# Designing a minibinder against a YchJ-like NTF2-like domain

The site on this gammaproteobacterial protein, which contains a YchJ-like middle NTF2-like domain, posed a mixed chemical problem. Its strands presented leucine, valine and aromatic side chains among charged ones, and the neighbouring loops were rich in lysine and aspartate. An 84-residue helical binder had to cover the greasy patches while accommodating both kinds of charge. Every structure and binding effect described here was computed, not measured.

Target sequence: MIDSCLCGSGLPYEQCCRTYHDGSRFSETAEILMRSRFTAYAYHNAAYLLATWDNAKKPQSIDFSKDKTVWTKLEIVNVKKGGKNDAKGLVEFKAFFSLDNEERIMHELSRFKKSGGRWYYLDGLVKSIGQPKTESGQGKNAPCPCGSGKKFKRCCGQN

Starting binder: MTAEEIAKKFKEEMYKKNKDIIVNGTEDLGAPENLLLMYQFYEEFKKELKGVDPEVAKRLRSVMYEVLSELFEKRFPDMAKLLN

Co-folded model of the target and the binder:
């Protein structure tokens, strides 16, 4: 099986985010930069993260030595500006991760700025860190399939 | 201490320790970096308690995630306006 890049492009890492991580290409859009930075977090690539961070806002270092987070999937929710001809961009995304055998979704809105022809990450707003939805959990408020006229959680959904 | 009292104390300590890093810190760390720091604090907090059962640990992790989101929202209150 071909291992697709974690950024969600559908391409293998070697043909996708690696080209940005090794400096062969620079991200042309805020969305591309965000995808490559997500994969950099998954690969603990501190150098790439620091090099693509706004110089005034970036941390001095990133130490992944005790990082137990497993980043697994990225979904882009919305993009505002951030195209080839824009100077600013906003990317809203859901980053999936596992920590302590619990799956979680970090829902973030991130700002990007183009400077000197290159895109940089500025900062982000974390809207929530929630759990993935489950199909079985939504049935408790539905009408009970037994035909009683009660809600499922008040009838067949009770322990 | 009850599980509820433990979680309340944890939340208060989490805000105290991490507010200076996230809101008032000298570096503008991203969300993944702050998650790493908060998780380390959570592990240290558990060590100081005797006999933390899995349900208490799960509740503490939920508090950790809540605090992270709340502090980031306070740090960047005007960012959502950029979508409008």
């Amino acid at each position: 099986m071909i291992d697709s890049c974690l950024c969600g492009s559908g391409l293998p890492y070697e043909q996708c985010c690696r080209t940005y991580h090794d400096g062969s290409r620079f991200s042309e859009t805020a969305e591309i930069l965000m995808r490559s930075r997500f994969t950099a977090y998954a690969y603990h690539n501190a150098a790439y993260l620091l090099a693509t961070w706004d110089n005034a806002k970036k941390p001095q270092s990133i130490d992944f030595s005790k990082d137990k987070t497993v980043w697994t999937k990225l979904e882009i929710v919305n993009v505002k500006k951030g195209g080839k001809n824009d100077a600013k961009g906003l990317v809203e995304f859901k980053a999936f991760f596992s920590l302590d055998n619990e799956e979680r979704i970090m829902h973030e809105l991130s700002r990007f700025k183009k400077s000197g022809g290159r895109w940089y990450y500025l900062d982000g707003l974390v809207k929530s860190i929630g759990q993935p939805k489950t199909e079985s959990g939504q049935g408790k408020n539905a009408p009970c399939p037994c035909g009683s006229g009660k809600k499922f959680k008040r009838c067949c959904g009770q322990n | 201490m009850t599980a509820e009292e433990i979680a309340k104390k944890f939340k208060e300590e989490m805000y105290k320790k991490n507010k200076d890093i996230i809101v008032n810190g000298t570096e503008d760390l991203g969300a993944p970096e702050n998650l790493l720091l908060m998780y380390q604090f959570y592990e240290e907090f558990k060590k100081e308690l005797k006999g933390v059962d899995p349900e208490v640990a799960k509740r503490l992790r939920s508090v950790m995630y809540e605090v992270l989101s709340e502090l980031f929202e306070k740090r960047f209150p005007d960012m959502a306006k950029l979508l409008n």

Each step edited the current lead, initially the starting binder. Target residues are identified as such, and all others belong to the binder.

Step 1. The variant with P32->E, L36->K, Y65->L and L82->F was predicted to be strongly detrimental. No reliable pose emerged. P32 had rested on target Y41 and W71, L36 on target D67, Y65 on target F97, R104 and I129, and L82 on target L90 and R111. Placing a charge against aromatic rings or removing the tyrosine ring could each have been costly, but the edits could not be separated.

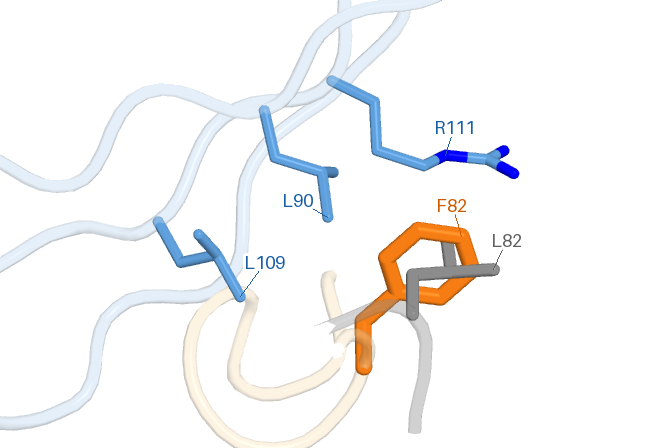
L82->F laid onto the earlier pose near target L90, L109 and R111, with the old side chain gray, the new one orange and target residues blue. Only one of the repeated predictions is pictured each time, with dashes for its possible hydrogen bonds; the text goes by what most predictions agree on, which may be fewer bonds.

Step 2. With Q40->A, the binder was expected to bind much less strongly. Q40, in helix 2, had only grazed target K66, yet the variant could not be placed with confidence. So faint a contact did not explain the loss.

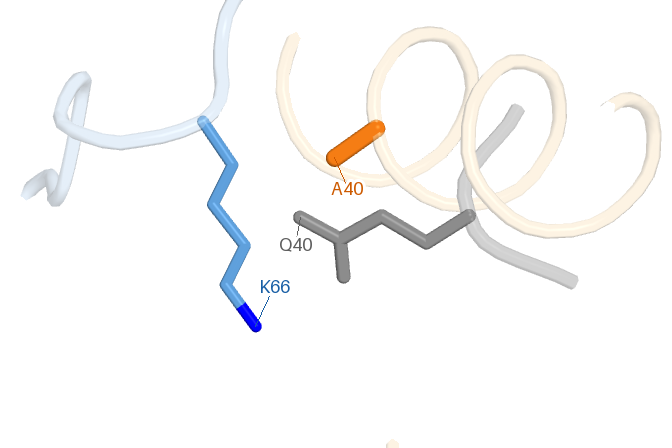
Q40->A laid onto the earlier pose, beside target K66.

Step 3. E43->K against the current lead gave a large predicted advantage to the lead. E43, also in helix 2, had formed a salt bridge with target K68, and the variant found no convincing pose. Reversing the charge probably turned attraction into repulsion beside this lysine-rich loop.

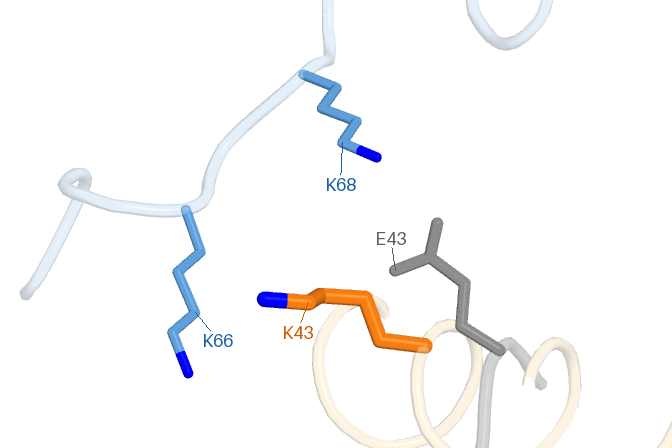
E43->K laid onto the earlier pose, with target K66 and K68.

Step 4. For L29->E, L68->Q, E73->I and A80->I together, the computed verdict was strongly detrimental. L29 had lain against target P59, L68 against target V126 and I129, and E73 against target L125, while A80 had no stable partner. Making two hydrophobic contacts polar may have hurt, though no dependable pose was available to show it.

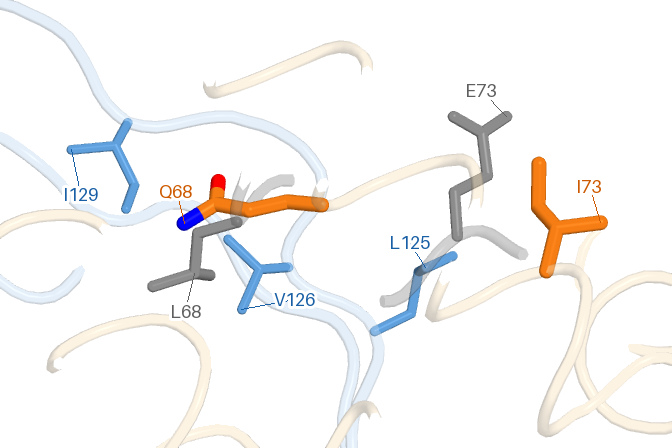
L68->Q and E73->I, with target L125, V126 and I129.

Step 5. Edited by Y42->H, R61->H, L68->M and S69->M, the binder was predicted to bind far more weakly. R61, in helix 3, had packed against target D100 and formed a salt bridge with target E102. The shorter, mostly neutral histidine held no lasting contact. The binder took a different pose, with H42, M68 and M69 all against target C146 in the cysteine-rich tail. Losing the charge pair may have helped dislodge it.

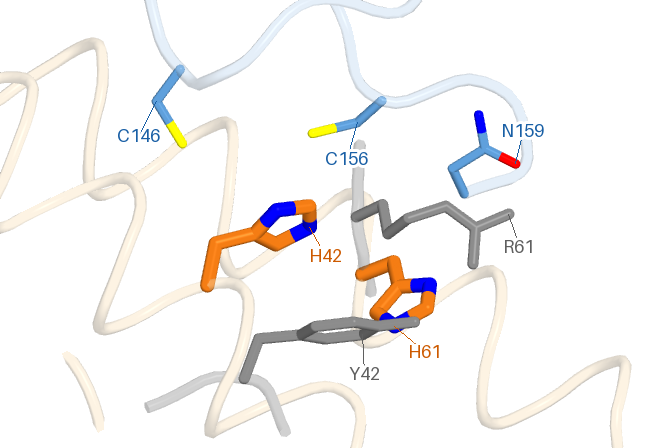
R61->H and Y42->H, with the old binder laid onto the new pose near target C146, C156 and N159.

Step 6. D28->N against the current lead gave the predicted advantage to the variant, which became the lead. In the loop before helix 2, D28 had formed a salt bridge with target K57. The neutral, similarly sized asparagine simply packed against that lysine, and L82 gained a contact with target L109. The salt bridge was evidently dispensable, perhaps because exposed ion pairs often barely repay the water they displace, but the contacts did not fully explain the gain.

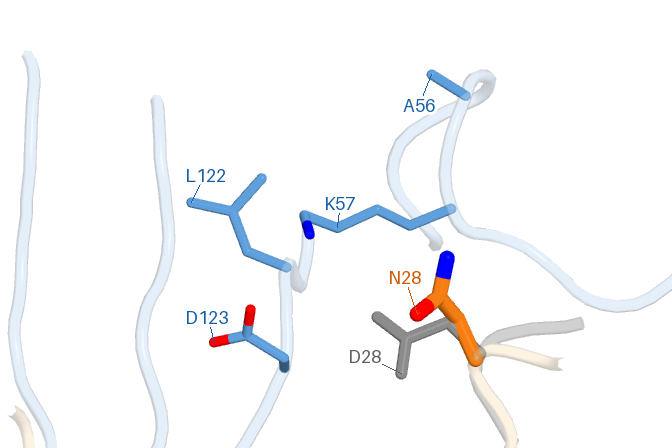
D28->N, with target A56, K57, L122 and D123.

Step 7. E33->I was judged strongly detrimental to predicted binding. E33, early in helix 2, had hydrogen-bonded to target Y41 and packed against both that ring and target W53. Isoleucine kept only the packing on the tyrosine, and the binder adopted another pose. This suggested that the glutamate's reach and hydrogen bond helped fix the orientation.

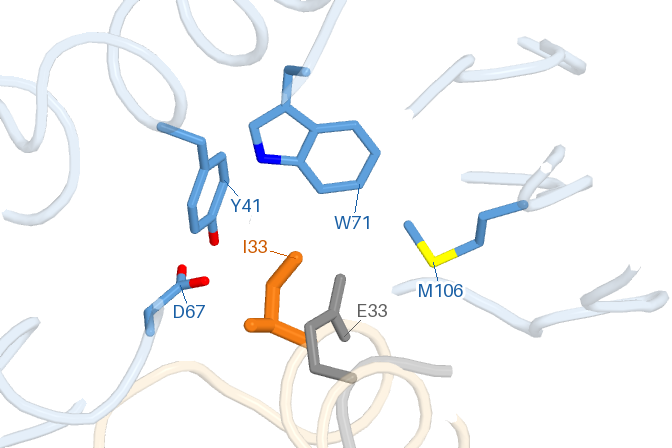
E33->I, with the old binder laid onto the new pose near target Y41, D67, W71 and M106.

Step 8. With E33->R, Y39->F, E73->M and N84->T, much weaker binding was expected. The model settled on no trustworthy pose. The edits reversed the charge beside target Y41 and removed the hydroxyl of Y39, which had hydrogen-bonded to target D100. E73 and N84 had contributed little contact. Given step 7, position 33 was a plausible but unproven cause.

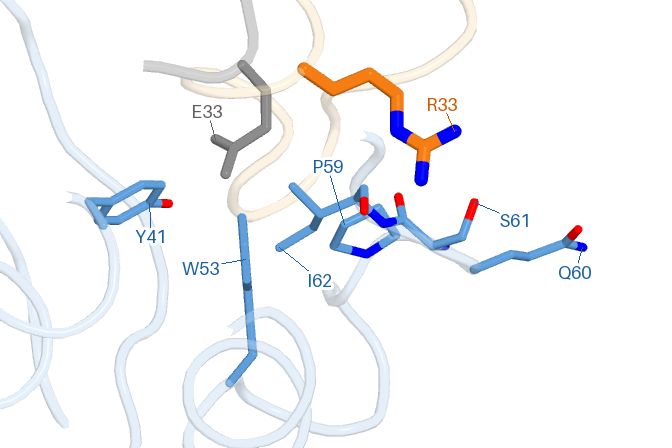
E33->R laid onto the earlier pose, with target Y41, W53, P59, Q60, S61 and I62.

Step 9. E33->R, Y42->A, L68->V and F72->W against the current lead left the lead far ahead in the prediction. R33 turned from target Y41 to form a salt bridge with target D67 and a hydrogen bond to the backbone of target D63. W72 added target K127 to its contact with target V126, while the smaller A42 and V68 had no steady partners. The pose shifted, separating N28 from target K57 and Y39 from target D100. The new contacts apparently could not replace the original arrangement.

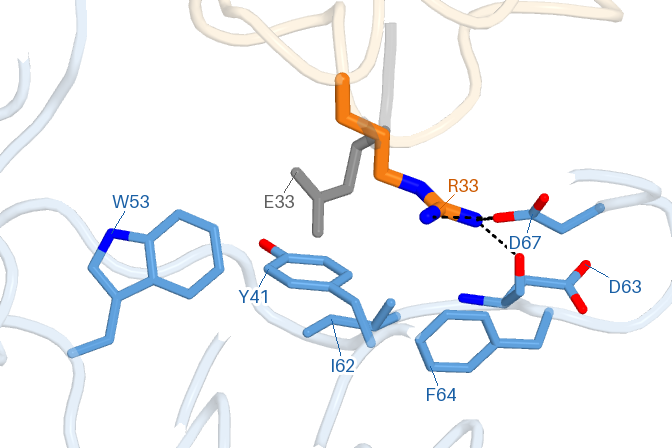
E33->R, with target Y41, W53, I62, D63, F64 and D67.

Step 10. The computed verdict on F72->Q was detrimental. In helix 3, both the old and new side chains packed against target V126. The contact survived, but a polar amide was probably a poorer cover for valine than a broad nonpolar ring.

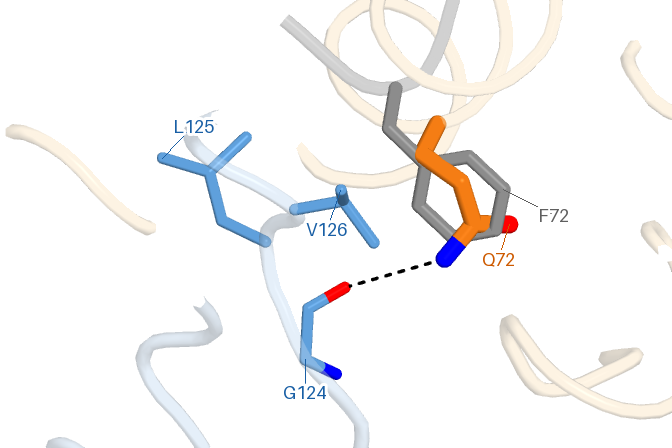
F72->Q, with target G124, L125 and V126.

Step 11. Given Y39->M, F76->Y, M79->F and L82->W, the binder was predicted to bind much less strongly. It had no credible pose. Y39 had covered target L99 and D100, and F76 had lain along target D123 to L125. In helix 4, M79 had fitted among target L109, R111, G124 and L125, with L82 on target L90 and L109. Two bulky rings may have crowded that patch, although neither was tested alone.

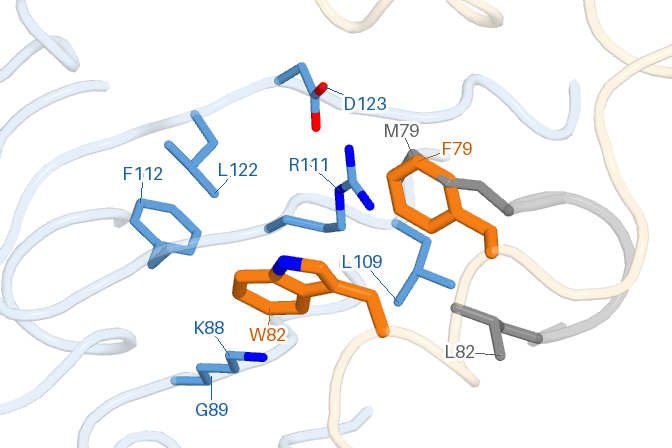
M79->F and L82->W, with target K88, G89, L109, R111, F112, L122 and D123.

Step 12. N28->W, Y39->M, Y65->D and M79->I against the current lead gave the lead a wide predicted margin. The variant's placement was too uncertain to interpret. It put a large ring where N28 had met target K57, removed the rings at 39 and 65, and replaced flexible M79 with a branched side chain. A carboxylate facing target F97 and I129 was one likely liability among several.

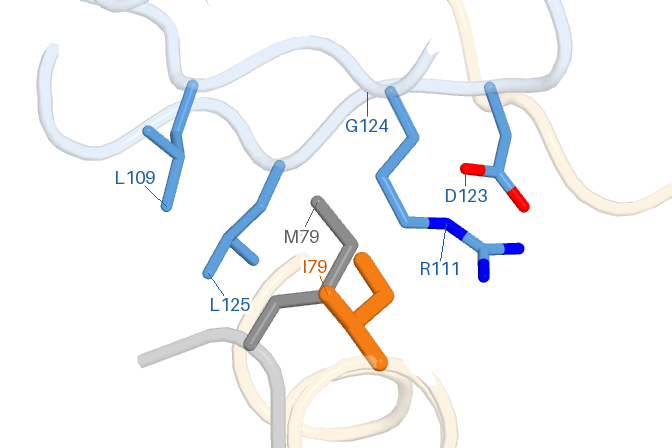
M79->I, with target L109, R111, D123, G124 and L125.

Step 13. A31->Q was rated strongly detrimental in the prediction. A31, near the start of helix 2, had packed on target M106. Glutamine kept that contact, reached target E108 and V126, and hydrogen-bonded to the backbone of target G124. Elsewhere, E33 gained target I62 and L35 gained target W71, while F76 lost target G124 and L82 lost target L109. The added contacts did not explain the result, though a larger polar group may have disturbed a close fit.

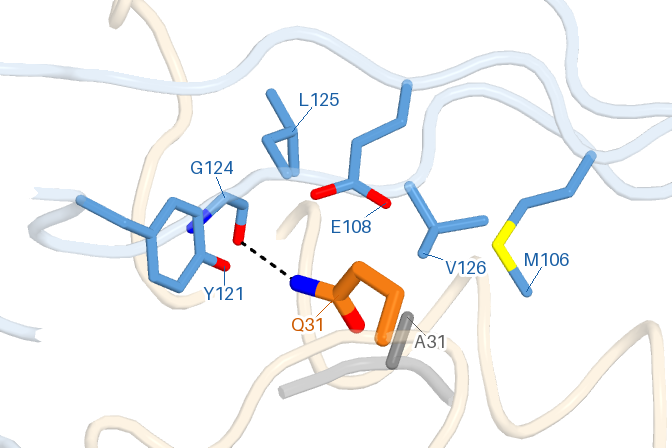
A31->Q, with target M106, E108, Y121, G124, L125 and V126.

Step 14. With E33->D, L35->A, S62->K and L82->V, binding was expected to be far weaker. In a different pose, D33 lay near the like charge of target E108, and A35 met target V126 where leucine had met target F97. K62 lost the serine's hydrogen bond to target R104, and V82 made no lasting contact. Keeping an acid at 33 was not enough in this combination.

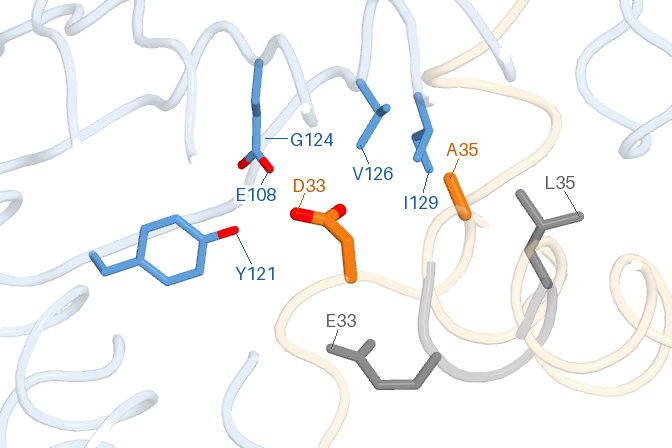
E33->D and L35->A, with the old binder laid onto the new pose near target E108, Y121, G124, V126 and I129.

Step 15. A31->G, L35->F, Y65->F and L68->Y against the current lead strongly favored the lead in predicted binding. The G31 backbone hydrogen-bonded to target E108 and Y121, and F35 spread across target T69, W71, F97, M106 and I129. However, the pose shifted: F65 lost target F97, Y68 had no stable partner, Y39 left target D100 and F72 left target V126. A closer fit at one end of helix 2 seemed to come at the expense of the rest.

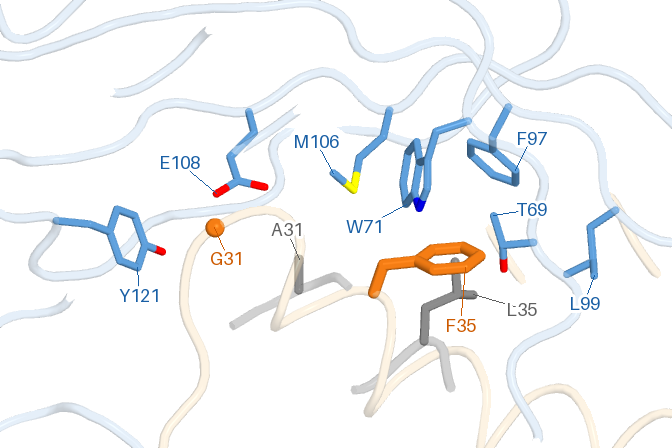
L35->F and A31->G, with target T69, W71, F97, L99, M106, E108 and Y121.

Step 16. For Y39->F, E73->H, F76->Y and L83->A, the predicted verdict was beneficial, and all four were carried forward. F39 gave up its hydrogen bond to target D100 but still packed there and on target L99, adding target K68. K46 gained a salt bridge with target D100, perhaps compensating. H73 packed against target L125 and K127, where glutamate had only brushed the leucine. Y76 kept its predecessor's contacts, while A83 largely withdrew from target E92, L109 and K127. Elsewhere, L35 gained target L99, while L29, L68 and L82 lost target P59, V126 and L109, respectively. No single edit could be credited.

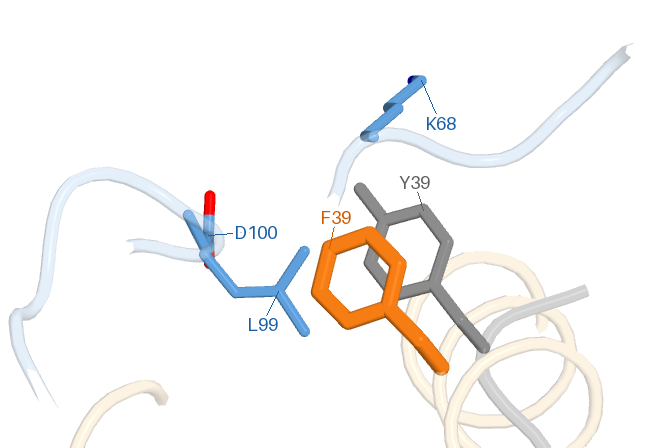
Y39->F, with target K68, L99 and D100.

The best design overall carried D28->N, Y39->F, E73->H, F76->Y and L83->A. It was predicted to bind far better than the start, with a confidently modelled interface.

Final binder: MTAEEIAKKFKEEMYKKNKDIIVNGTENLGAPENLLLMFQFYEEFKKELKGVDPEVAKRLRSVMYEVLSELFHKRYPDMAKLAN

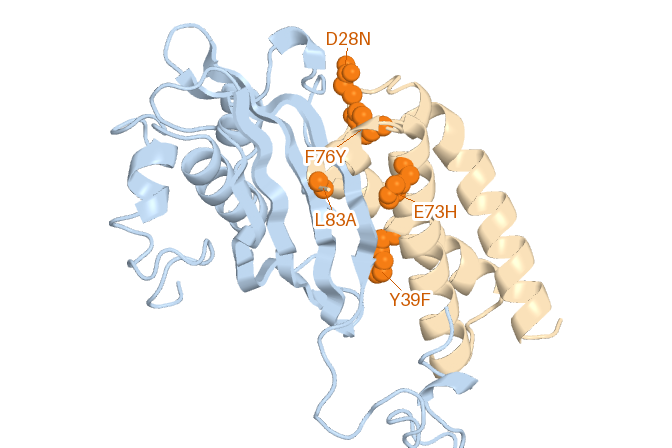
The whole final complex, with the target pale blue, the binder pale orange and side chains that differ from the start as orange spheres.

For this target, the predictions favored keeping glutamate at binder position 33 against target Y41 and W53, glutamate at 43 against target K68, alanine at 31 against target M106, glutamine at 40 and phenylalanine at 72 against target V126. Neutral asparagine was preferred to aspartate at 28. Single edits supported each of these choices.

The remaining preferences rested on grouped edits and modelled contacts. P32, L35, Y65 and L68 covered target W71, F97 and I129, while M79 and L82 covered target L109 and L90. Rings at 39, 73 and 76 lay against target L99 and the stretch from target D123 to K127, and the basic K46 and R61 met target D100 and E102. The predictions argued against reversing the charge at 43, putting polar groups on the hydrophobic contacts, and pursuing extra local contacts that moved the binder out of its pose.